# Mutations in a minibinder against a yeast Roadblock/LAMTOR2 domain protein

The starting design is a 94-residue minibinder aimed at a Roadblock/LAMTOR2 domain-containing protein from Candida/Metschnikowiaceae.

Target sequence: MLQPKHISKTLSQVLSLAGQGPISASLLSKKGLPLATVLVPNLDISSDNLKVFSLLAINAFHQQTKAKSADLDDWAVMDVDGNLRTMVKRFSTEGGPKNLMYVVIFYLSGYEDGKAKAQLDVLTETLENELQGYVAA

Starting binder: NIRYIDARALLGLNAPALLSEPPEPPGGVARVIEVDEDGRRYERAYLWDENGRLIAAVPVDLDDDEDDEDGREIFETALDLFEELRERWRRRQQ

In silico complex, binder last:
Amino acid sequence: MLQPKHISKTLSQVLSLAGQGPISASLLSKKGLPLATVLVPNLDISSDNLKVFSLLAINAFHQQTKAKSADLDDWAVMDVDGNLRTMVKRFSTEGGPKNLMYVVIFYLSGYEDGKAKAQLDVLTETLENELQGYVAA
Amino acid sequence: NIRYIDARALLGLNAPALLSEPPEPPGGVARVIEVDEDGRRYERAYLWDENGRLIAAVPVDLDDDEDDEDGREIFETALDLFEELRERWRRRQQ
Repeated sequence: MLQPKHISKTLSQVLSLAGQGPISASLLSKKGLPLATVLVPNLDISSDNLKVFSLLAINAFHQQTKAKSADLDDWAVMDVDGNLRTMVKRFSTEGGPKNLMYVVIFYLSGYEDGKAKAQLDVLTETLENELQGYVAA
Repeated sequence: NIRYIDARALLGLNAPALLSEPPEPPGGVARVIEVDEDGRRYERAYLWDENGRLIAAVPVDLDDDEDDEDGREIFETALDLFEELRERWRRRQQ
């Protein structure tokens, strides 16, 4: 079972104020249901918009993955609106397609993509370890 | 190397002849039967924000003759979210 408070604490590790890093991070199921979401305080961005763009990012990633052959990357970056970028990474909790999950981060376009990727990789590895044995419904 | 996805293309926003305004304000979702150049019918899902701005126009069954259960589940989740948001937007406009 998910431990919501622990997952939210883990997600919060990547957050940074004032555009010095990710401003939001979410863990979503393979169906795109948000299981946990964190964002920096006092951010003037609607949580509704973040949910919409998370699902659209996952959908775009899924469509790209569906069209791919054996050399599939498990992550991608997308521009949201010129000022905001999102990065999505897919992972599995038990090494099978049945337990796929997504991590989505949002960050301002001025933040370096390479740094965001490094943070997403660390976050995903941590979540993989914390979610061992989790079985999605 | 950073892998970039062109979200506008994958969200269907580069397709020709898209609906520019929602059929029923405020925004939300609409599923419309469209006809391609060969006369084949298919469905396109349009998602508009609260102000009527088009944010996605994704073909639903464009050329896929195989069932994609995960893709369908993600898409249905998005439709449910957009319907929920439309209800909230309507209440805010009281």

The binder's N-terminal segment pairs with a target strand at Val77, and its second helix lies along the target helix bearing Asp48, Val52, Leu55 and His62. All structures and effects on binding are computed, not measured. Each mutant is compared with the parent, the best design up to that point. Mutated residues always belong to the binder.

## 1. Tyr4 and Ile74

Lysine goes in place of Tyr4, which touches target Val77 and hydrogen-bonds to Asp113, and proline in place of Ile74, which meets target Lys31, Ile58, Asn59 and His62. The mutant ranks far worse, with no reliable binding mode. Proline probably disrupts the second helix, though lysine may contribute.

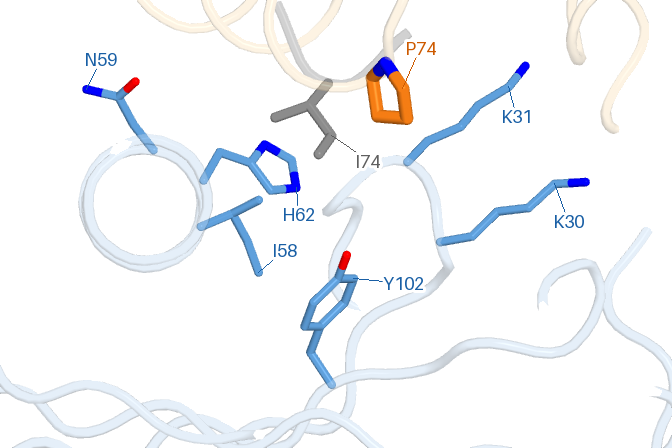
Proline (orange) in place of Ile74 (gray), with target residues including Lys31, Ile58, Asn59 and His62 in blue. Here and below, any dashes link polar atoms that lie close in one sampled model; the text counts only contacts that most of the models share.

## 2. Leu10 and Gly71

This mutant has methionine in place of Leu10, which touches target Ala60, and alanine in place of Gly71, whose backbone hydrogen-bonds to target His62. It ranks far worse and cannot be placed with confidence. Position 71 may lack room for a methyl group, but neither mutation is tested alone.

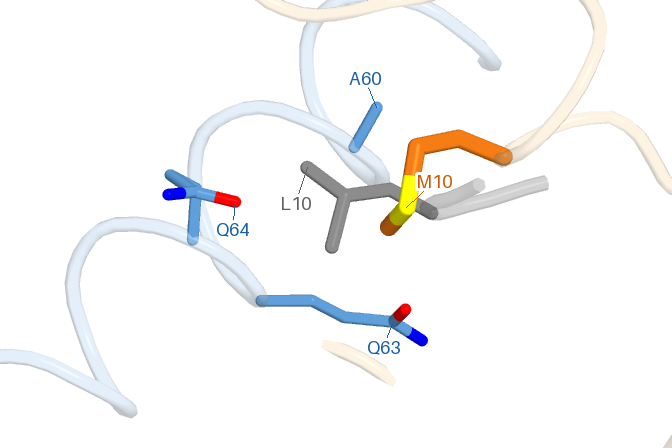
Methionine in place of Leu10, near target Ala60, Gln63 and Gln64.

## 3. Pro26 and Arg53

Arginine comes in place of Pro26 and glutamate in place of Arg53, loop residues without persistent target contacts. The pair ranks better and is carried forward. Neither new side chain engages the target, so any benefit is presumably indirect. Binder Leu10 gains target Leu56 and Ala57, Arg3 trades target Asp73 and Trp75 for Ala76, and Ile2 loses target Asp113.

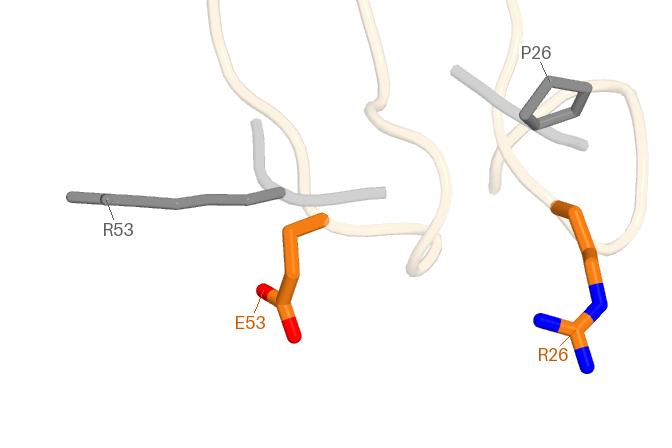
Arginine in place of Pro26 and glutamate in place of Arg53, with no target residue near enough to draw.

## 4. Leu10 and Ile55

Phenylalanine stands in place of Leu10, which now touches target Leu56, Ala57, Met78 and Val80, and leucine in place of Ile55, which has no regular partner. Ranking better, this mutant becomes the parent. Phe10 only grazes target Ala60, whereas binder Leu55 reaches target Asn49, Val52 and Phe53. That new, largely nonpolar contact plausibly explains the gain, although the two effects are not separated.

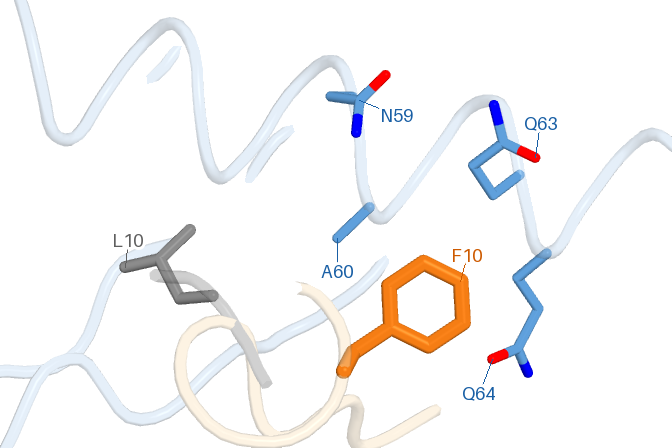
Phenylalanine in place of Leu10 near target Ala60, Gln63 and Gln64, with the old binder overlaid on the new pose.

## 5. Ile5 and Arg8

Ile5 touches target Ala60, Gln64, Ala76 and Met78 and pairs through its backbone with Val77, while Arg8 has no stable contact. With phenylalanine in place of Ile5 and tyrosine in place of Arg8, the mutant ranks about level, and the parent stays. Phe5 keeps those contacts and adds target Phe61, suggesting room for a ring. Tyr8 finds no partner.

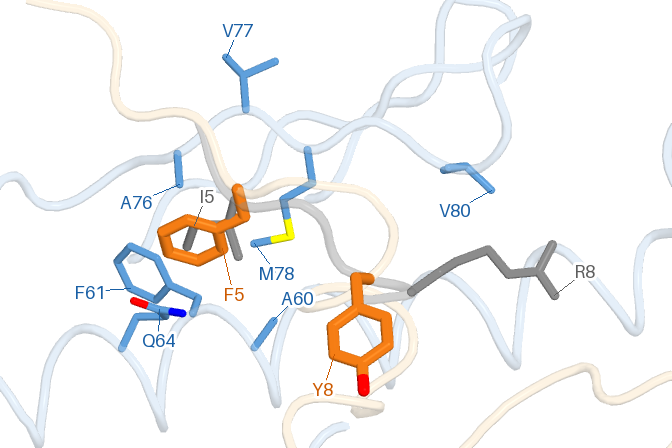
Phenylalanine in place of Ile5 and tyrosine in place of Arg8, with target Ala60, Phe61, Gln64, Met78 and Val80.

## 6. Ala7 and Asp64

Isoleucine goes in place of Ala7, which brushes target Asp79, and tyrosine in place of Asp64, which forms a salt bridge with target Lys66. The ranking hardly moves, and neither is kept. Ile7 meets target Leu56, Ala57 and Met78 and pairs with the Asp79 backbone, while Tyr64 rests against Lys66. Added packing may offset the lost salt bridge.

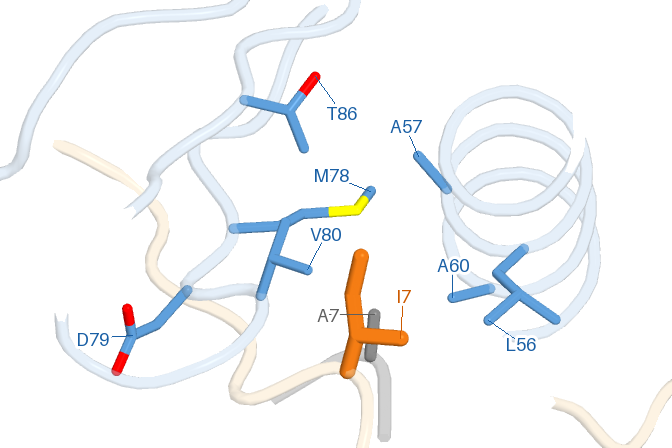
Isoleucine in place of Ala7, near target Leu56, Ala57, Met78 and Asp79.

## 7. Ile5 and Leu55

Here serine is in place of Ile5, which sits among target Ala60, Gln64, Ala76 and Met78, and aspartate in place of Leu55, which touches target Asn49, Val52 and Phe53. The result ranks far worse, its placement uncertain. Small polar side chains probably serve these largely nonpolar patches poorly.

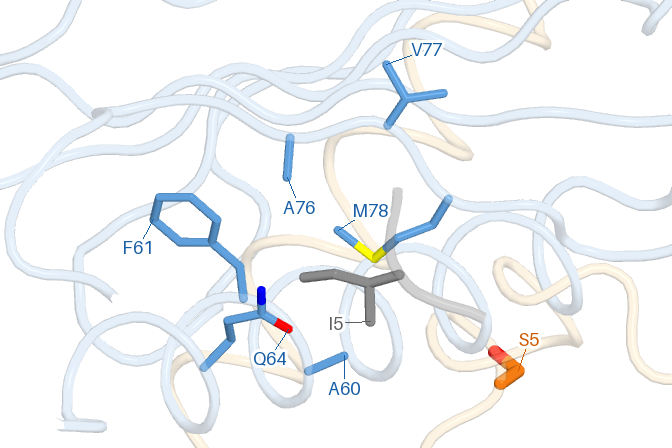
Serine in place of Ile5 near target Phe61, Ala76 and Met78, with the mutant overlaid on the parent's pose.

## 8. Phe10 and Leu85

The mutations are valine in place of Phe10, which grazes target Ala60, and methionine in place of Leu85, which touches target Asp48. Together they rank far worse. Met85 adds target Val52, but Val10 makes no lasting contact and binder Leu55 loses all its partners. The binder may have shifted away from that patch.

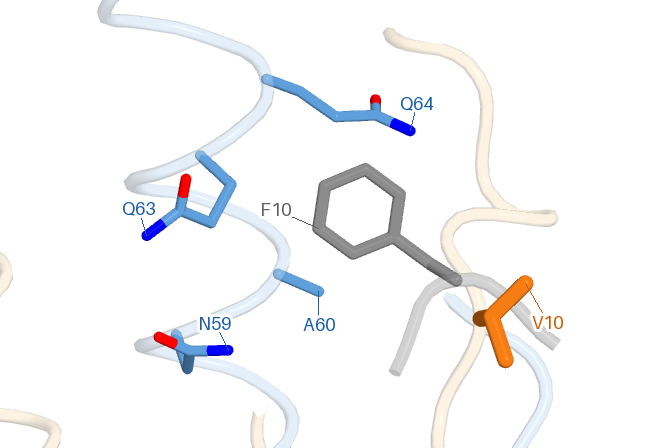
Valine in place of Phe10, near target Ala60, Gln63 and Gln64.

## 9. Glu73 and Thr77

Tyrosine comes in place of Glu73, which lies against target Lys31, and glutamine in place of Thr77, which hydrogen-bonds to the Lys31 backbone and touches target Gly32 and Leu55. This mutant ranks far worse and yields no dependable complex. Larger side chains may crowd the target loop and disturb that hydrogen bond.

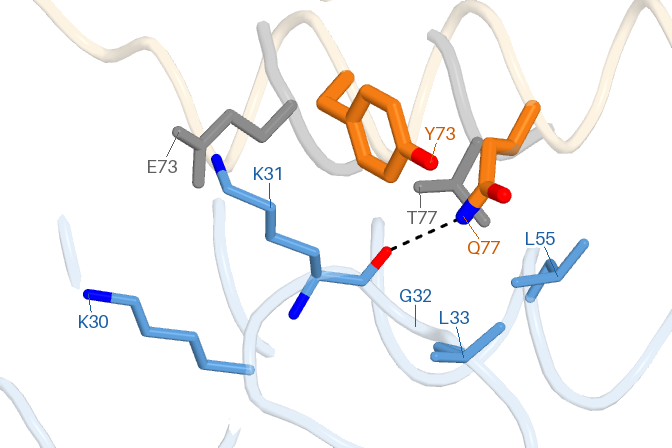
Glutamine in place of Thr77 and tyrosine in place of Glu73, beside target Lys31, Gly32 and Leu55.

## 10. Val58 and Glu73

Isoleucine stands in place of Val58, which touches target Asn59, and aspartate in place of Glu73, next to target Lys31. Although both are conservative, the mutant ranks far worse, and its docking is unresolved. The parent's contacts do not explain so large an effect.

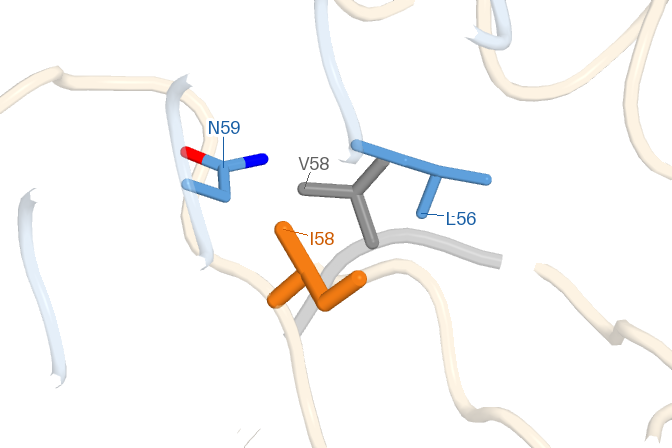
Isoleucine in place of Val58, near target Leu56 and Asn59.

## 11. Asn1 and Tyr4

Asn1 brushes target Asp73 and Trp75, while Tyr4 touches target Val77 and Arg85 and hydrogen-bonds to Asp113. Aspartate in place of Asn1 and histidine in place of Tyr4 leave the ranking essentially unchanged, so the parent stays. Asp1 still grazes Trp75. His4 keeps Val77 and hydrogen-bonds to target Asp79, apparently exchanging one acidic partner for another.

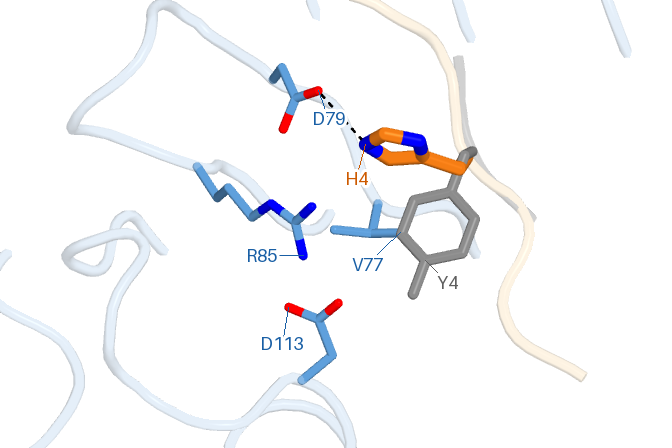
Histidine in place of Tyr4, with target Val77, Asp79, Arg85 and Asp113.

## 12. Leu11 and Ile74

Phenylalanine goes in place of Leu11, which lightly touches target Leu56, and arginine in place of Ile74, set among target Lys31, Ile58, Asn59 and His62. The mutant ranks far worse, with no credible arrangement on the target. A long positive side chain beside Lys31 is a likely cause, though Phe11 may also crowd the interface.

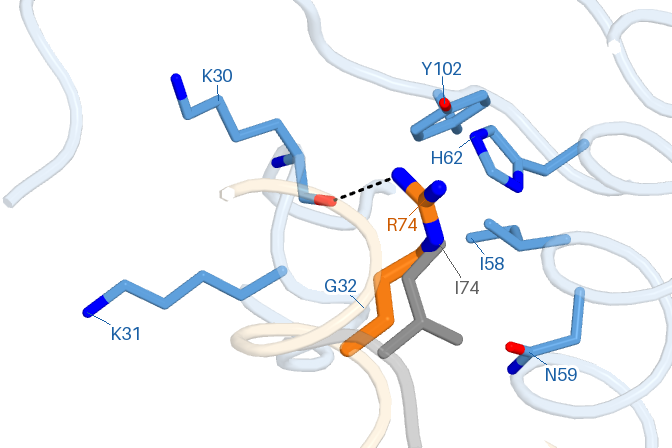
Arginine in place of Ile74, near target Lys31, Ile58, Asn59 and His62.

## 13. Pro59 and Arg88

This mutant has leucine in place of Pro59, which skims target Asn59, and lysine in place of Arg88, which forms a salt bridge with target Asp48. It ranks better and becomes the parent. Lys88 keeps the bridge, while Leu59 touches target Gln63 and hydrogen-bonds through its backbone to Asn59, perhaps using the amide hydrogen that proline lacks. Binder Tyr4 also moves its hydrogen bond from target Asp113 to Asp79.

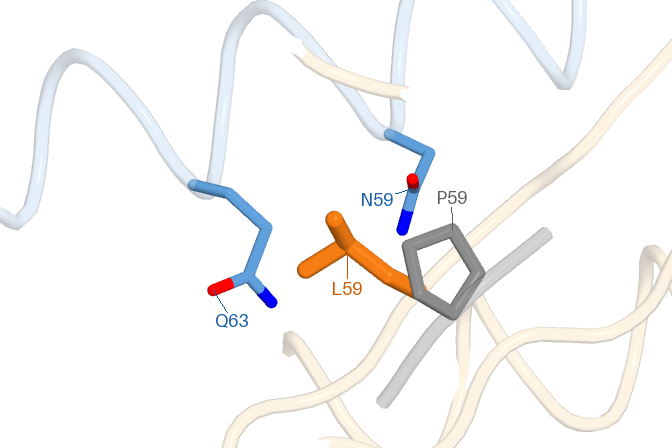
Leucine in place of Pro59, beside target Asn59 and Gln63.

## 14. Phe82 and Lys88

Leucine comes in place of Phe82, which grazes target Val52, and arginine in place of Lys88, the partner of target Asp48. The combination ranks far worse. Leu82 touches Val52 and the salt bridge survives, but binder Leu47 and Leu55 lose Val52, and Leu55 also loses target Asn49. Since earlier parents carry Arg88, the likelier cause is that Phe82 supports these neighbors.

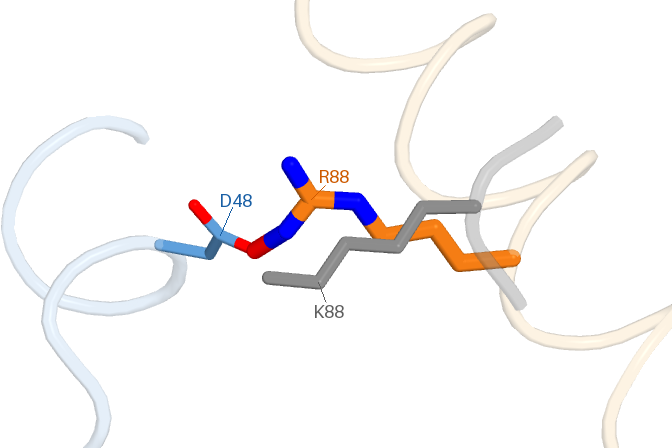
Arginine in place of Lys88, opposite target Asp48.

## 15. Leu55 and Ile74

Isoleucine stands in place of Leu55, which meets target Asn49, Val52 and Phe53, and leucine in place of Ile74, which meets target Lys31, Ile58, Asn59 and His62. The mutant ranks worse. Ile55 only skims target Asn49, Phe53 and Leu56, and Leu74 loses Asn59. Side-chain branching seems to matter at one or both sites.

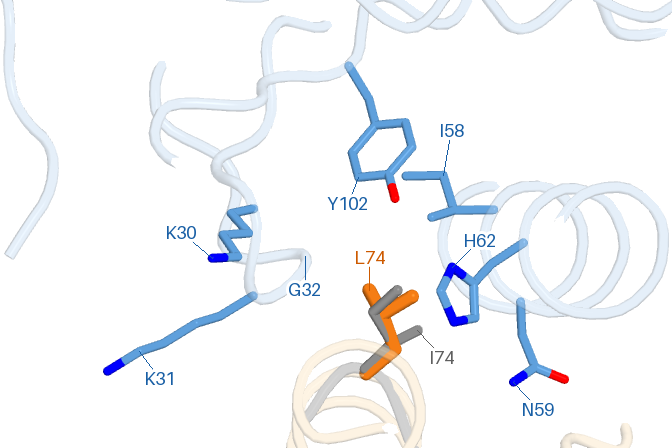
Leucine in place of Ile74, near target Lys31, Ile58, Asn59 and His62.

## 16. Leu55 and Ile74

At the same sites, with the same parental contacts, alanine goes in place of Leu55 and leucine in place of Ile74. This version also ranks worse. Ala55 seems too short to reach the target, binder Leu47 loses target Val52, and Leu74 again misses Asn59. Because this mutant and the previous one share Leu74, position 55 cannot be blamed alone.

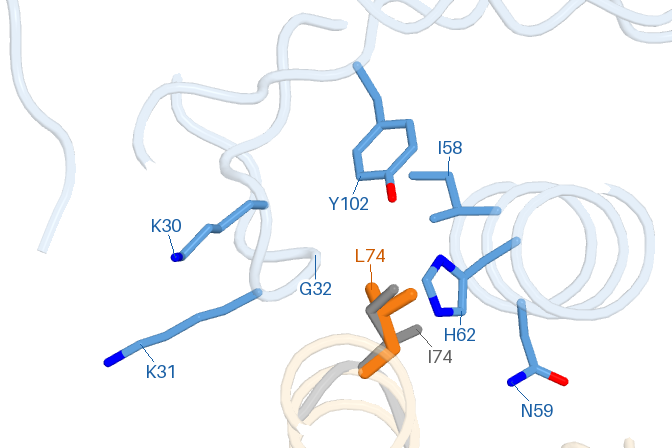
Leucine in place of Ile74, with target Lys31, Ile58, Asn59 and His62 around it.

## 17. Leu59 and Leu81

The mutations are phenylalanine in place of Leu59, which engages target Asn59 and Gln63, and proline in place of Leu81, which lies against target Lys51, Val52 and Leu55. They rank far worse, leaving the binding mode in doubt. Proline probably distorts the second helix, which obscures any effect of Phe59.

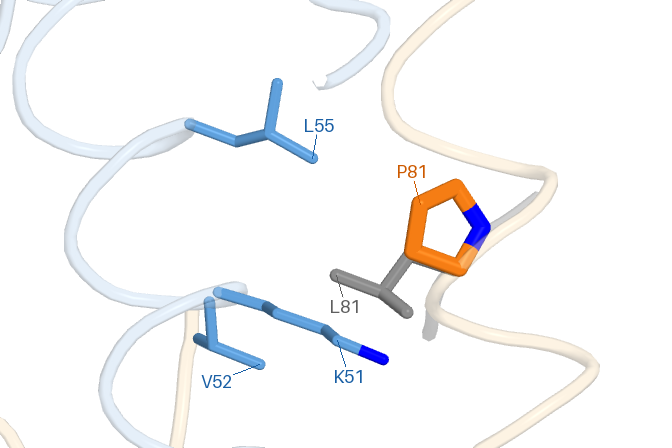
Proline in place of Leu81 near target Lys51, Val52 and Leu55, with the mutant overlaid on the parent's pose.

## 18. Glu73 and Thr77

Isoleucine comes in place of Glu73, beside target Lys31, and valine in place of Thr77, which hydrogen-bonds to the Lys31 backbone and touches target Gly32, Leu33 and Leu55. The mutant ranks far worse and has no trustworthy placement. Valine matches threonine's shape but lacks its hydroxyl, suggesting that the hydrogen bond matters. However, every Thr77 mutant also alters Glu73.

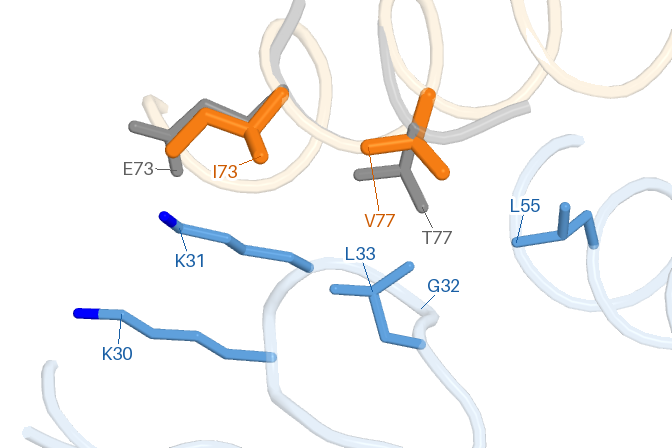
Valine in place of Thr77 and isoleucine in place of Glu73, beside target Lys31, Gly32, Leu33 and Leu55.

## 19. Ile2 and Ala57

Valine goes in place of Ile2, which touches target Trp75, Val77 and Asp113, and isoleucine in place of Ala57, which brushes target Leu56. The pair ranks far worse. Val2 retains only Trp75, and Ile57 merely grazes target Leu56 and Asn59. Binder Leu11, Leu47 and Thr77 lose contacts too, so a shortened anchor, crowding at position 57, or both may be responsible.

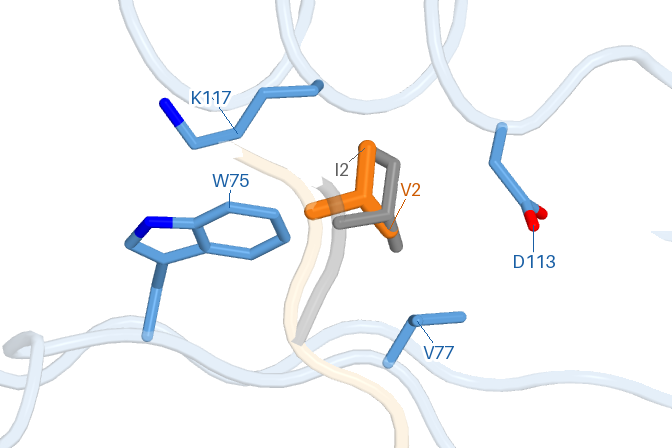
Valine in place of Ile2, near target Trp75, Val77, Asp113 and Lys117.

## The best design and what the target favors

The best design is mutant 13, which carries Phe10, Arg26, Glu53, Leu55, Leu59 and Lys88. It ranks far better than the starting design, and its interface is predicted with confidence.

Final binder: NIRYIDARAFLGLNAPALLSEPPEPRGGVARVIEVDEDGRRYERAYLWDENGELLAAVLVDLDDDEDDEDGREIFETALDLFEELREKWRRRQQ

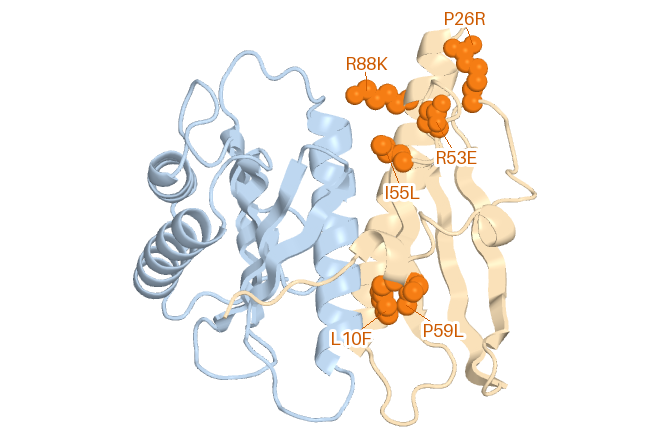
The final complex, with the target pale blue, the binder pale orange and side chains that differ from the start as orange spheres.

Because the mutations come in pairs, preferences at single positions are inferences. Along the target strand, the predictions favor backbone pairing with Val77, isoleucine at binder position 2, a large nonpolar residue at 5, and a hydrogen-bonding ring at 4.

Against the target helix, they favor a bulky nonpolar residue at binder position 10, leucine at 55 to cover target Val52 and Phe53, and a free backbone amide at 59 facing target Asn59. The binder's second helix fares best with Gly71, Glu73, Ile74, Thr77, Leu81 and Phe82, with the threonine bonded to the target's Lys31 backbone. At the edges, a basic residue at 88 complements target Asp48, and binder aspartates complement target Lys30 and Lys66.

The predictions disfavor proline within the second helix, small polar residues at 5 and 55, positive charge at 74, and changes opposite the target's Lys31 loop, where even mutants with conservative substitutions rank worse.